# Side-chain swaps in a nanobody against a shark adhesion-molecule domain

The target was an intercellular adhesion molecule N-terminal domain-containing protein from Chiloscyllium punctatum.

Target sequence: MDSRLTSLAECIWLFKLLFIVTATVTGLEVSIDVNPTAVEFGGSIEMNCSTTCPKPTINMEHKAGVNFIRTKGSTWYKDYFPSVQQWDLTPACSVMCISELKEKTANVTVYSK

Starting nanobody (VHH): QVQLQESGGGLVQAGGSLRLSCAASGNSSRPKLWGWYRQAPGKEREFVASIYRETMTEYADSVKGRFTISRDNAKNTVYLQMNSLKPEDTAVYYCAVDTGEGILNLEKNGYWGQGTQVTVSS

The predicted pose of the binder on its target:
């Protein structure tokens, strides 16, 4: 057996393994982060939804949330509430990537002193 | 189990309009993700448009600005309004839905209709 042929076969096999690993990691991912996860009524909270989709359609809803400031990047939405005025603030982020959609929710506790 | 019934296809001259409908029936949850696909003879089936809930839409580049997807929750129906039709829009149009939660994929998990023919003459 030519050792160069053996080495080429091993390189092809390792290259295919790397490609398989990257393919399984490149599925649609959606993250929703809230900071803080527990906020006093009237306090401030920030919510960030991000995705691995290169050209996503993103929507973020907060159940009945109002009075927030939204900023957007190409793969993320960020909502800032300077003063939380509701007790039920349940963020949900939906990301559509071609024919695939993924939705994530986060828990937020709104409390009083 | 979901059953889909497409309607509204037909023959139209270039520049004309058609409105496709797809009604879902069955005893499962109402679909949240709906889509339209099309397949011309000798070509692979291609994505046309999709809608999630009532607010999120996606369109293929070839139909943006000409086609509009919408839905009617009360009738459990999705629509495709097709304006400024071109001969290259000639295809069988298929409705698809995914009734799942959290992770939805029309091509992998969708229920599909039987299709409706759209023919655009020059």
């Amino acid at each position: 057996m030519d050792s160069r042929l053996t080495s080429l076969a091993e390189c092809i096999w390792l290259f295919k393994l790397l490609f398989i690993v990257t393919a399984t990691v490149t599925g649609l991912e959606v993250s929703i982060d809230v900071n803080p996860t527990a906020v006093e009524f009237g306090g401030s909270i920030e919510m960030n939804c991000s995705t691995t989709c290169p050209k996503p359609t993103i929507n973020m809803e907060h159940k009945a949330g109002v009075n927030f400031i939204r900023t957007k990047g190409s793969t993320w939405y960020k909502d800032y509430f300077p003063s939380v005025q509701q007790w039920d603030l349940t963020p949900a982020c939906s990301v559509m990537c071609i024919s695939e959609l993924k939705e994530k929710t986060a828990n937020v506790t709104v409390y009083s002193k | 189990q979901v059953q889909l019934q497409e309607s509204g296809g037909g023959l139209v001259q270039a520049g004309g309009s058609l409105r496709l409908s797809c009604a879902a029936s069955g005893n499962s949850s109402r679909p949240k993700l709906w889509g339209w696909y099309r397949q011309a003879p000798g070509k692979e089936r291609e994505f046309v448009a999709s809608i999630y809930r009532e607010t999120m839409t996606e369109y293929a580049d070839s139909v943006k600005g000409r086609f509009t997807i919408s839905r009617d929750n009360a009738k459990n129906t999705v629509y495709l309004q097709m304006n400024s039709l071109k001969p290259e829009d000639t295809a069988v149009y298929y409705c698809a839905v995914d009734t799942g939660e959290g992770i939805l994929n029309l091509e992998k998990n969708g229920y599909w209709g039987q299709g409706t023919q759209v023919t655009v003459s020059s």

The site comprised target strand segments Thr57–Asn59, Ser94–Met96 and Glu100–Glu103, with loop residues Lys55, Ile98 and Ser99. The nanobody's CDR2 covered the region around target Met96, while CDR3 formed backbone hydrogen bonds along target Ser99–Glu103. Numbering is sequential along each chain, rather than by an antibody scheme.

All structures and binding effects here were computed, and none has been tested by experiment. Each variant was compared with the parent sequence, meaning the best design up to that point.

## M56Y+G102N

M56Y+G102N was predicted to diminish binding sharply. Binder Met56 had lain across target Thr57–Asn59 and Ser94–Met96, while binder Gly102 shared a backbone hydrogen bond with target Glu103. The variant had no reliable pose. A rigid ring may fit poorly where flexible methionine sat, but either swap could have been responsible.

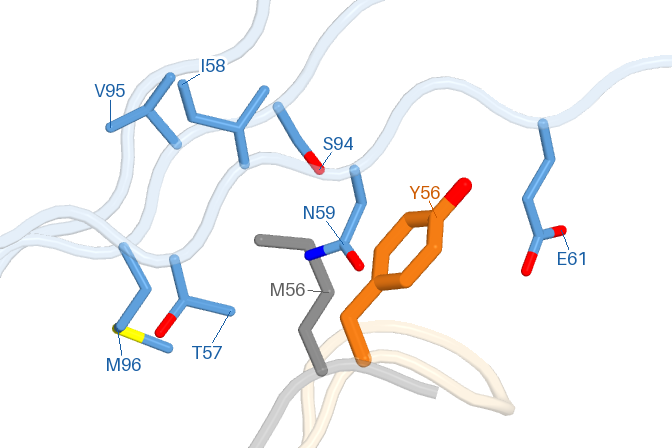
M56Y near target Asn59, Ser94 and Met96, with the old side chain gray, the new one orange and target residues blue. In every panel, a dashed line is a polar contact in that particular model; a bond that most other predictions lack is treated as absent in the text.

## Y52S+I103L

Binding was predicted to stay about level with Y52S+I103L. In CDR2, Tyr52 had touched target Ser94 and Leu101 and hydrogen-bonded to Glu103; serine only grazed Met96 and Leu101. Binder Leu103 kept the contact with target Lys102 and added Leu28. New contacts with target Ile98–Glu100 may have offset the losses, which included binder Arg53's salt bridge to target Glu103. Neither swap was kept.

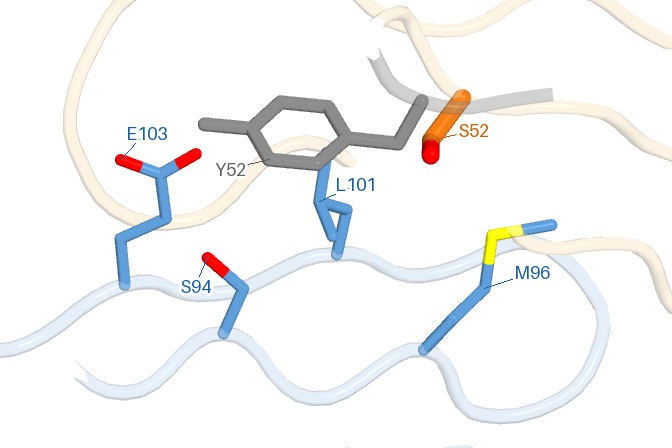
Y52S beside target Ser94, Met96, Leu101 and Glu103.

## E58D+L104R

The E58D+L104R variant was expected to be a weaker binder. Binder Glu58 had hydrogen-bonded to target Thr57 and rested against Met96, and binder Leu104 had met target Leu101 through both packing and a backbone hydrogen bond. Aspartate's shorter reach might have mattered, but with no dependable pose the cause stayed open.

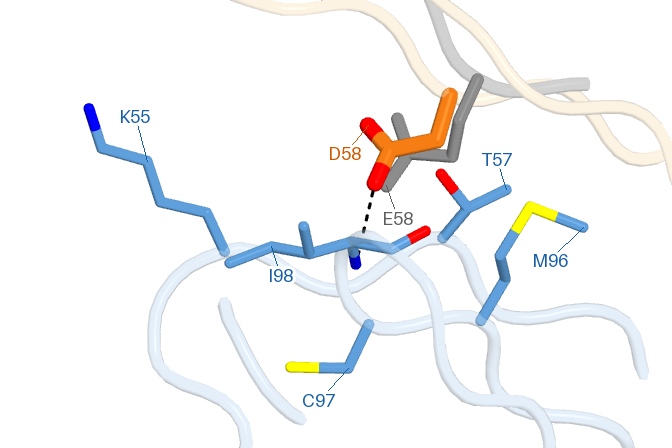
E58D with target Lys55, Thr57, Met96 and Ile98.

## Y52T+L106F

Y52T+L106F was predicted to diminish binding greatly. Threonine removed the ring at binder position 52, and phenylalanine enlarged CDR3 residue 106, whose backbone had bonded to target Ser99. No convincing complex emerged to distinguish their effects.

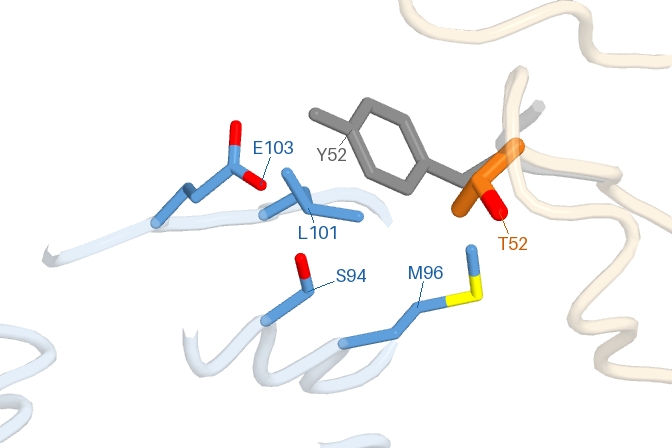
Y52T, overlaid on the parent's pose, near target Ser94, Met96, Leu101 and Glu103.

## Y52R

On its own, Y52R was expected to give a much weaker binder, and its placement was uncertain. Although arginine might seem a natural partner for target Glu103, it also brought a charge to where tyrosine had lain against Leu101. That partly nonpolar setting probably suited it poorly.

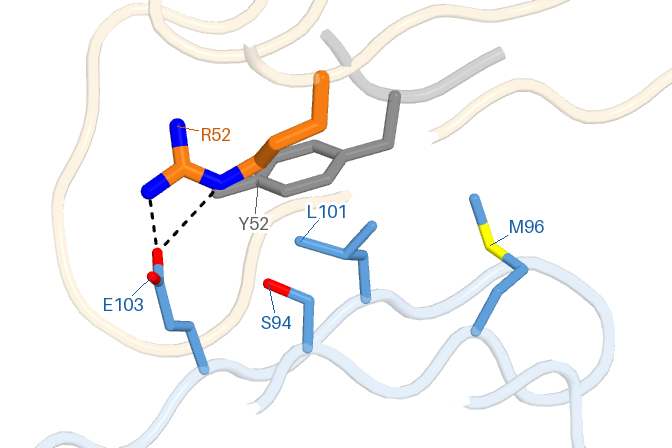
Y52R among target Ser94, Met96, Leu101 and Glu103.

## Y52L+L106F

A much weaker binder was expected from Y52L+L106F. Leucine kept binder position 52 hydrophobic but could not reproduce tyrosine's hydrogen bond to target Glu103. Again there was no trustworthy pose, and because L106F accompanied both threonine and leucine, neither could be judged alone.

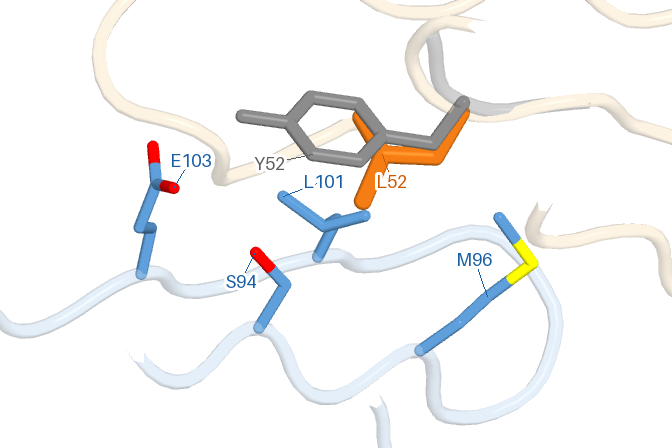
Y52L, superimposed on the parent's pose, with target Ser94, Met96, Leu101 and Glu103.

## L33K+T55M

L33K+T55M was predicted to diminish binding severely. Leu33 in CDR1 had only brushed target Met96, Ser99 and Leu101, as Thr55 in CDR2 had brushed Asn59. Such light contacts did not explain the loss of a credible pose, though lysine near a hydrophobic patch was one plausible cost.

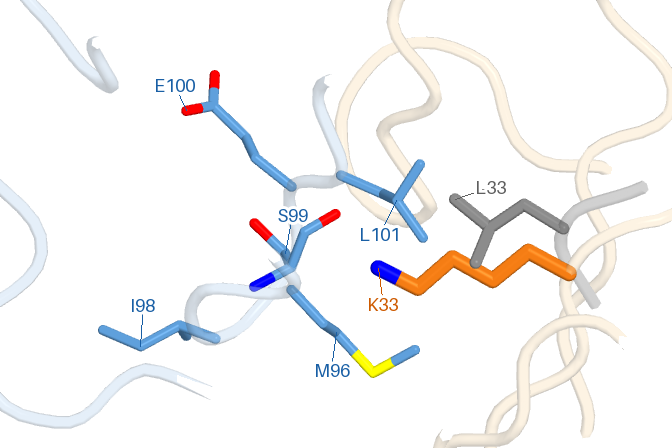
L33K facing target Met96, Ser99, Glu100 and Leu101.

## E58V

The single swap E58V was predicted to boost binding. Binder residue 58 gave up its hydrogen bond to target Thr57, but valine nestled against both Met96 and Ile98. A compact hydrophobic group probably matched these nonpolar neighbors better than a carboxylate, which is costly to strip of water.

Nearby, binder framework residues Tyr37 and Phe47 engaged target Ser99, and binder Ser50 met Met96. Binder Tyr52 and Glu107 lost their packing against Ser94 and Ser99, respectively. This variant became the parent sequence.

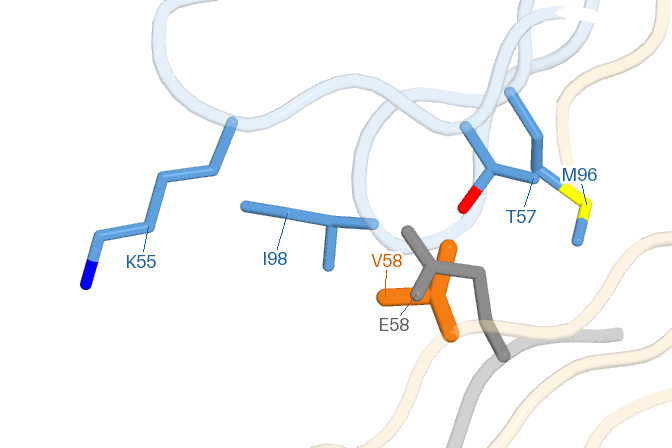
E58V beside target Thr57, Met96 and Ile98.

## S50P

S50P was expected to make a weaker binder. Proline still touched target Met96, but lacked the hydrogen bond that Ser50, in CDR2, had made to the backbone of target Ile98. Binder Phe47, Tyr52 and Thr57 also lost contacts, suggesting that proline both removed a polar anchor and disturbed its surroundings.

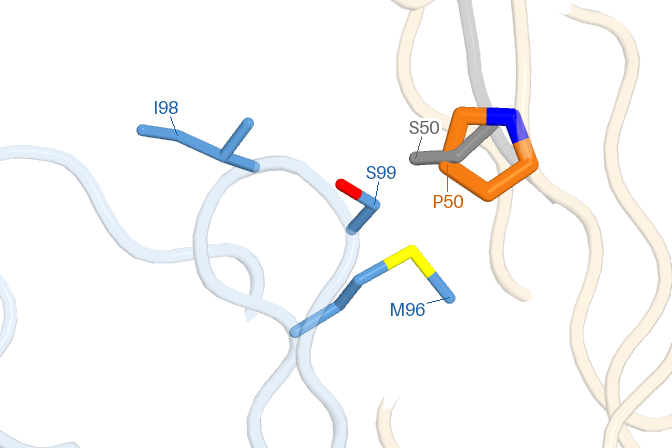
S50P next to target Met96, Ile98 and Ser99.

## G102N+L106G

Together, G102N and L106G were predicted to diminish binding steeply, leaving no reliable pose. Both altered CDR3 residues whose backbones had bonded to the target, at Glu103 and Ser99 respectively. Replacing one glycine and introducing another may have changed the loop's preferred shape, and Leu106's side-chain contact with Ser99 was removed too.

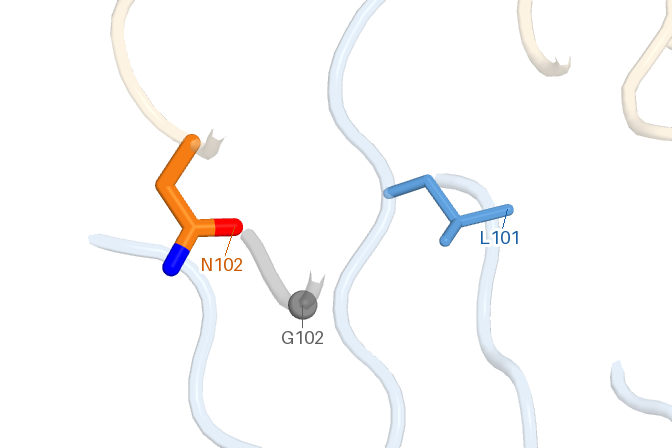
G102N, laid over the parent's pose, near target Leu101.

## V58D+G100R

The V58D+G100R variant was expected to be a far weaker binder. Aspartate scarcely reached target Met96 and Ile98, where binder Val58 had fitted, and the contacts of binder Tyr37 and Phe47 with target Ser99 disappeared. CDR3 position 100 had no persistent target contact before or after. Returning a charge to the hydrophobic patch was the likelier cause, although arginine could have affected the loop indirectly.

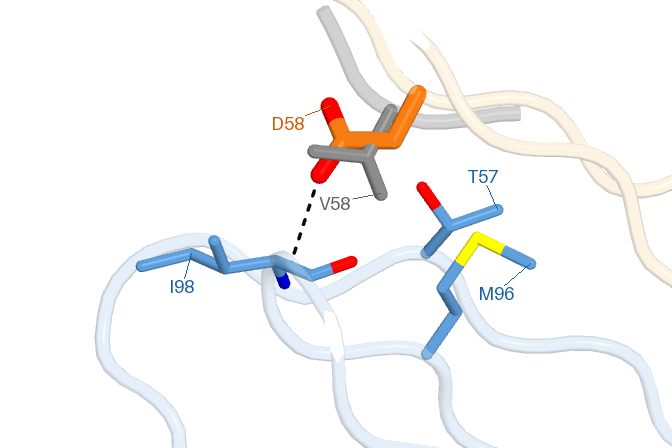
V58D with target Thr57, Met96 and Ile98.

## I103V+L104K

I103V+L104K was predicted to boost binding. The CDR3 contacts were preserved: valine lay against target Lys102, and lysine retained the backbone bond and packing with target Leu101, presumably using its hydrocarbon stem in place of leucine. Binder Leu33 gained contact with target Met96 and Glu100. The benefit could not be assigned to either swap, and both entered the parent sequence.

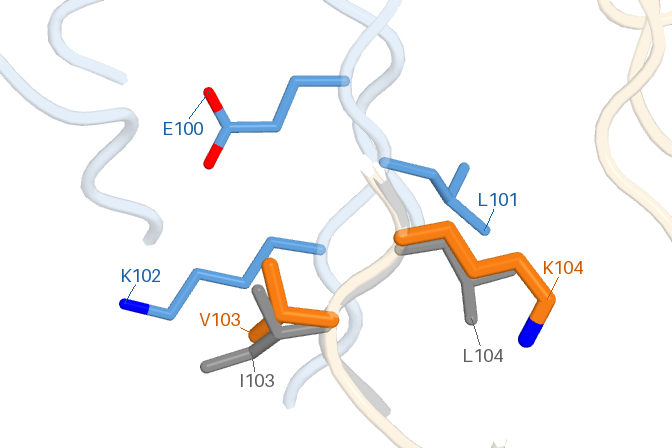
I103V and L104K along target Glu100, Leu101 and Lys102.

## S29F+T57V

With S29F+T57V, the nanobody was expected to be a weaker binder. Position 29 in CDR1 made no lasting target contact in either form, and binder residue 57 kept its backbone hydrogen bond to target Thr57. Binder Leu33, however, lost its hold on target Met96 and Glu100, pointing to an indirect effect.

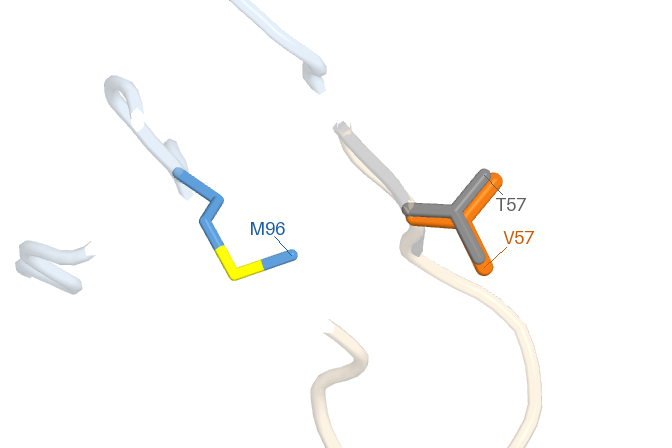
T57V in the vicinity of target Met96.

## T57V+V103D

A stronger binder was expected from T57V+V103D. Binder Val57 again preserved the backbone bond to target Thr57. Binder Asp103 stayed against target Lys102 and added a hydrogen bond to the backbone of Glu103. That bond, perhaps helped by the nearby positive charge, offered a plausible explanation, though V103D was never tried alone. Both swaps were carried forward.

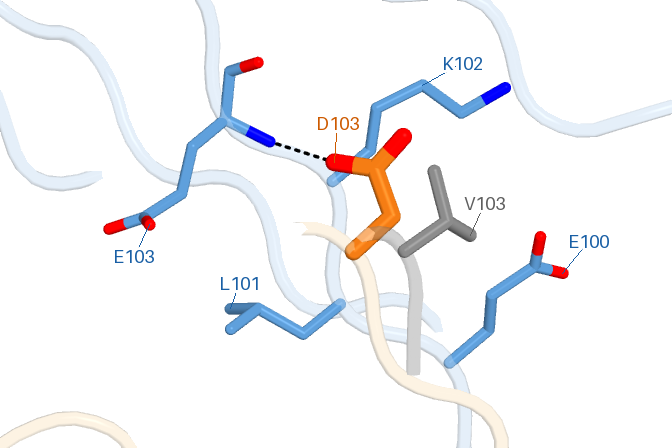
V103D beside target Leu101, Lys102 and Glu103.

## L106Y

L106Y was predicted to leave binding essentially unchanged. Tyrosine maintained leucine's backbone bond and packing with target Ser99. Binder Asn105 and Glu107 gained contacts with that serine while Tyr37 and Phe47 lost theirs; binder Ser50 gained Met96 while Val58 lost Ile98. These exchanges apparently balanced, and the parent sequence was retained.

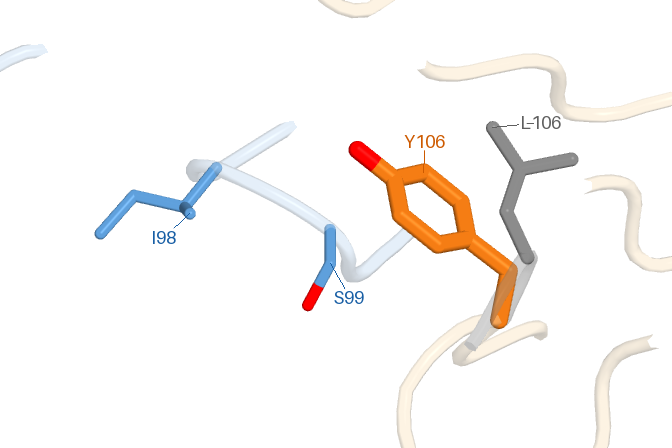
L106Y near target Ile98 and Ser99.

## Y52S+M56T

Y52S+M56T was predicted to diminish binding drastically, with no dependable pose. Both swaps shortened CDR2 side chains: Tyr52 had covered target Met96 and Leu101, and Met56 had spanned Thr57–Asn59 and Ser94–Met96. Since Y52S had been tolerated earlier, suspicion fell on M56T, although the parent and the accompanying swap differed.

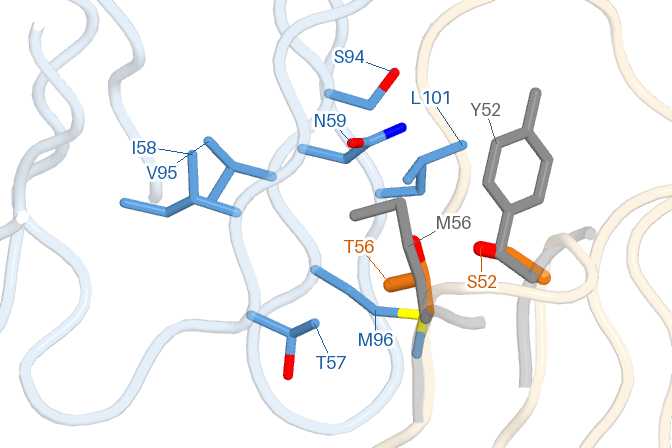
M56T and Y52S, placed on the parent's pose, near target Thr57–Asn59, Ser94–Met96 and Leu101.

## The resulting design

The best design carried T57V+E58V+I103D+L104K. It was expected to be a much stronger binder than the starting nanobody, and its interface was modeled with confidence.

Final sequence: QVQLQESGGGLVQAGGSLRLSCAASGNSSRPKLWGWYRQAPGKEREFVASIYRETMVVYADSVKGRFTISRDNAKNTVYLQMNSLKPEDTAVYYCAVDTGEGDKNLEKNGYWGQGTQVTVSS

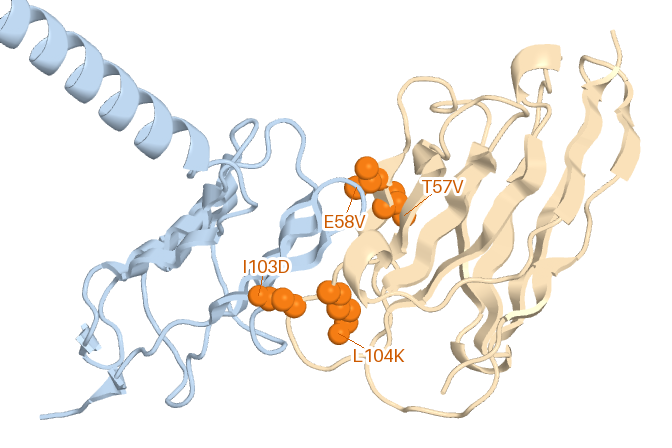
The final complex, with the target pale blue, the binder pale orange and side chains that differ from the start as orange spheres.

## What the predictions favored at this site

The predictions favored nonpolar cover for target Met96 and Ile98. The clearest case was binder position 58, where valine alone improved on glutamate and both variants containing aspartate fared worse. Binder Leu33, Phe47 and Tyr52 completed this cover, and flexible Met56 bridged neighboring target strands. Both variants replacing Met56 did badly, though each carried a second swap. At position 52, tyrosine was the safest choice: arginine was strongly disfavored, while serine was tolerated in one pairing.

Along target Ser99–Glu103, the predictions favored a CDR3 that preserved the backbone bonds from positions 104 and 106. Side chains there had some latitude, with leucine or lysine at 104 and leucine or tyrosine at 106. The best design placed aspartate at 103, within hydrogen-bonding reach of the target backbone, and retained Gly102.

Polar anchors completed the modeled interface: binder Ser50 and the backbone of Val57 bonded to target Ile98 and Thr57, Tyr37 bonded to target Ser99, and framework Asp61 formed a salt bridge with target Lys55. The predictions argued for keeping these, and for avoiding proline at 50, charge against the Met96–Ile98 patch, and swaps likely to reshape the CDR3 backbone.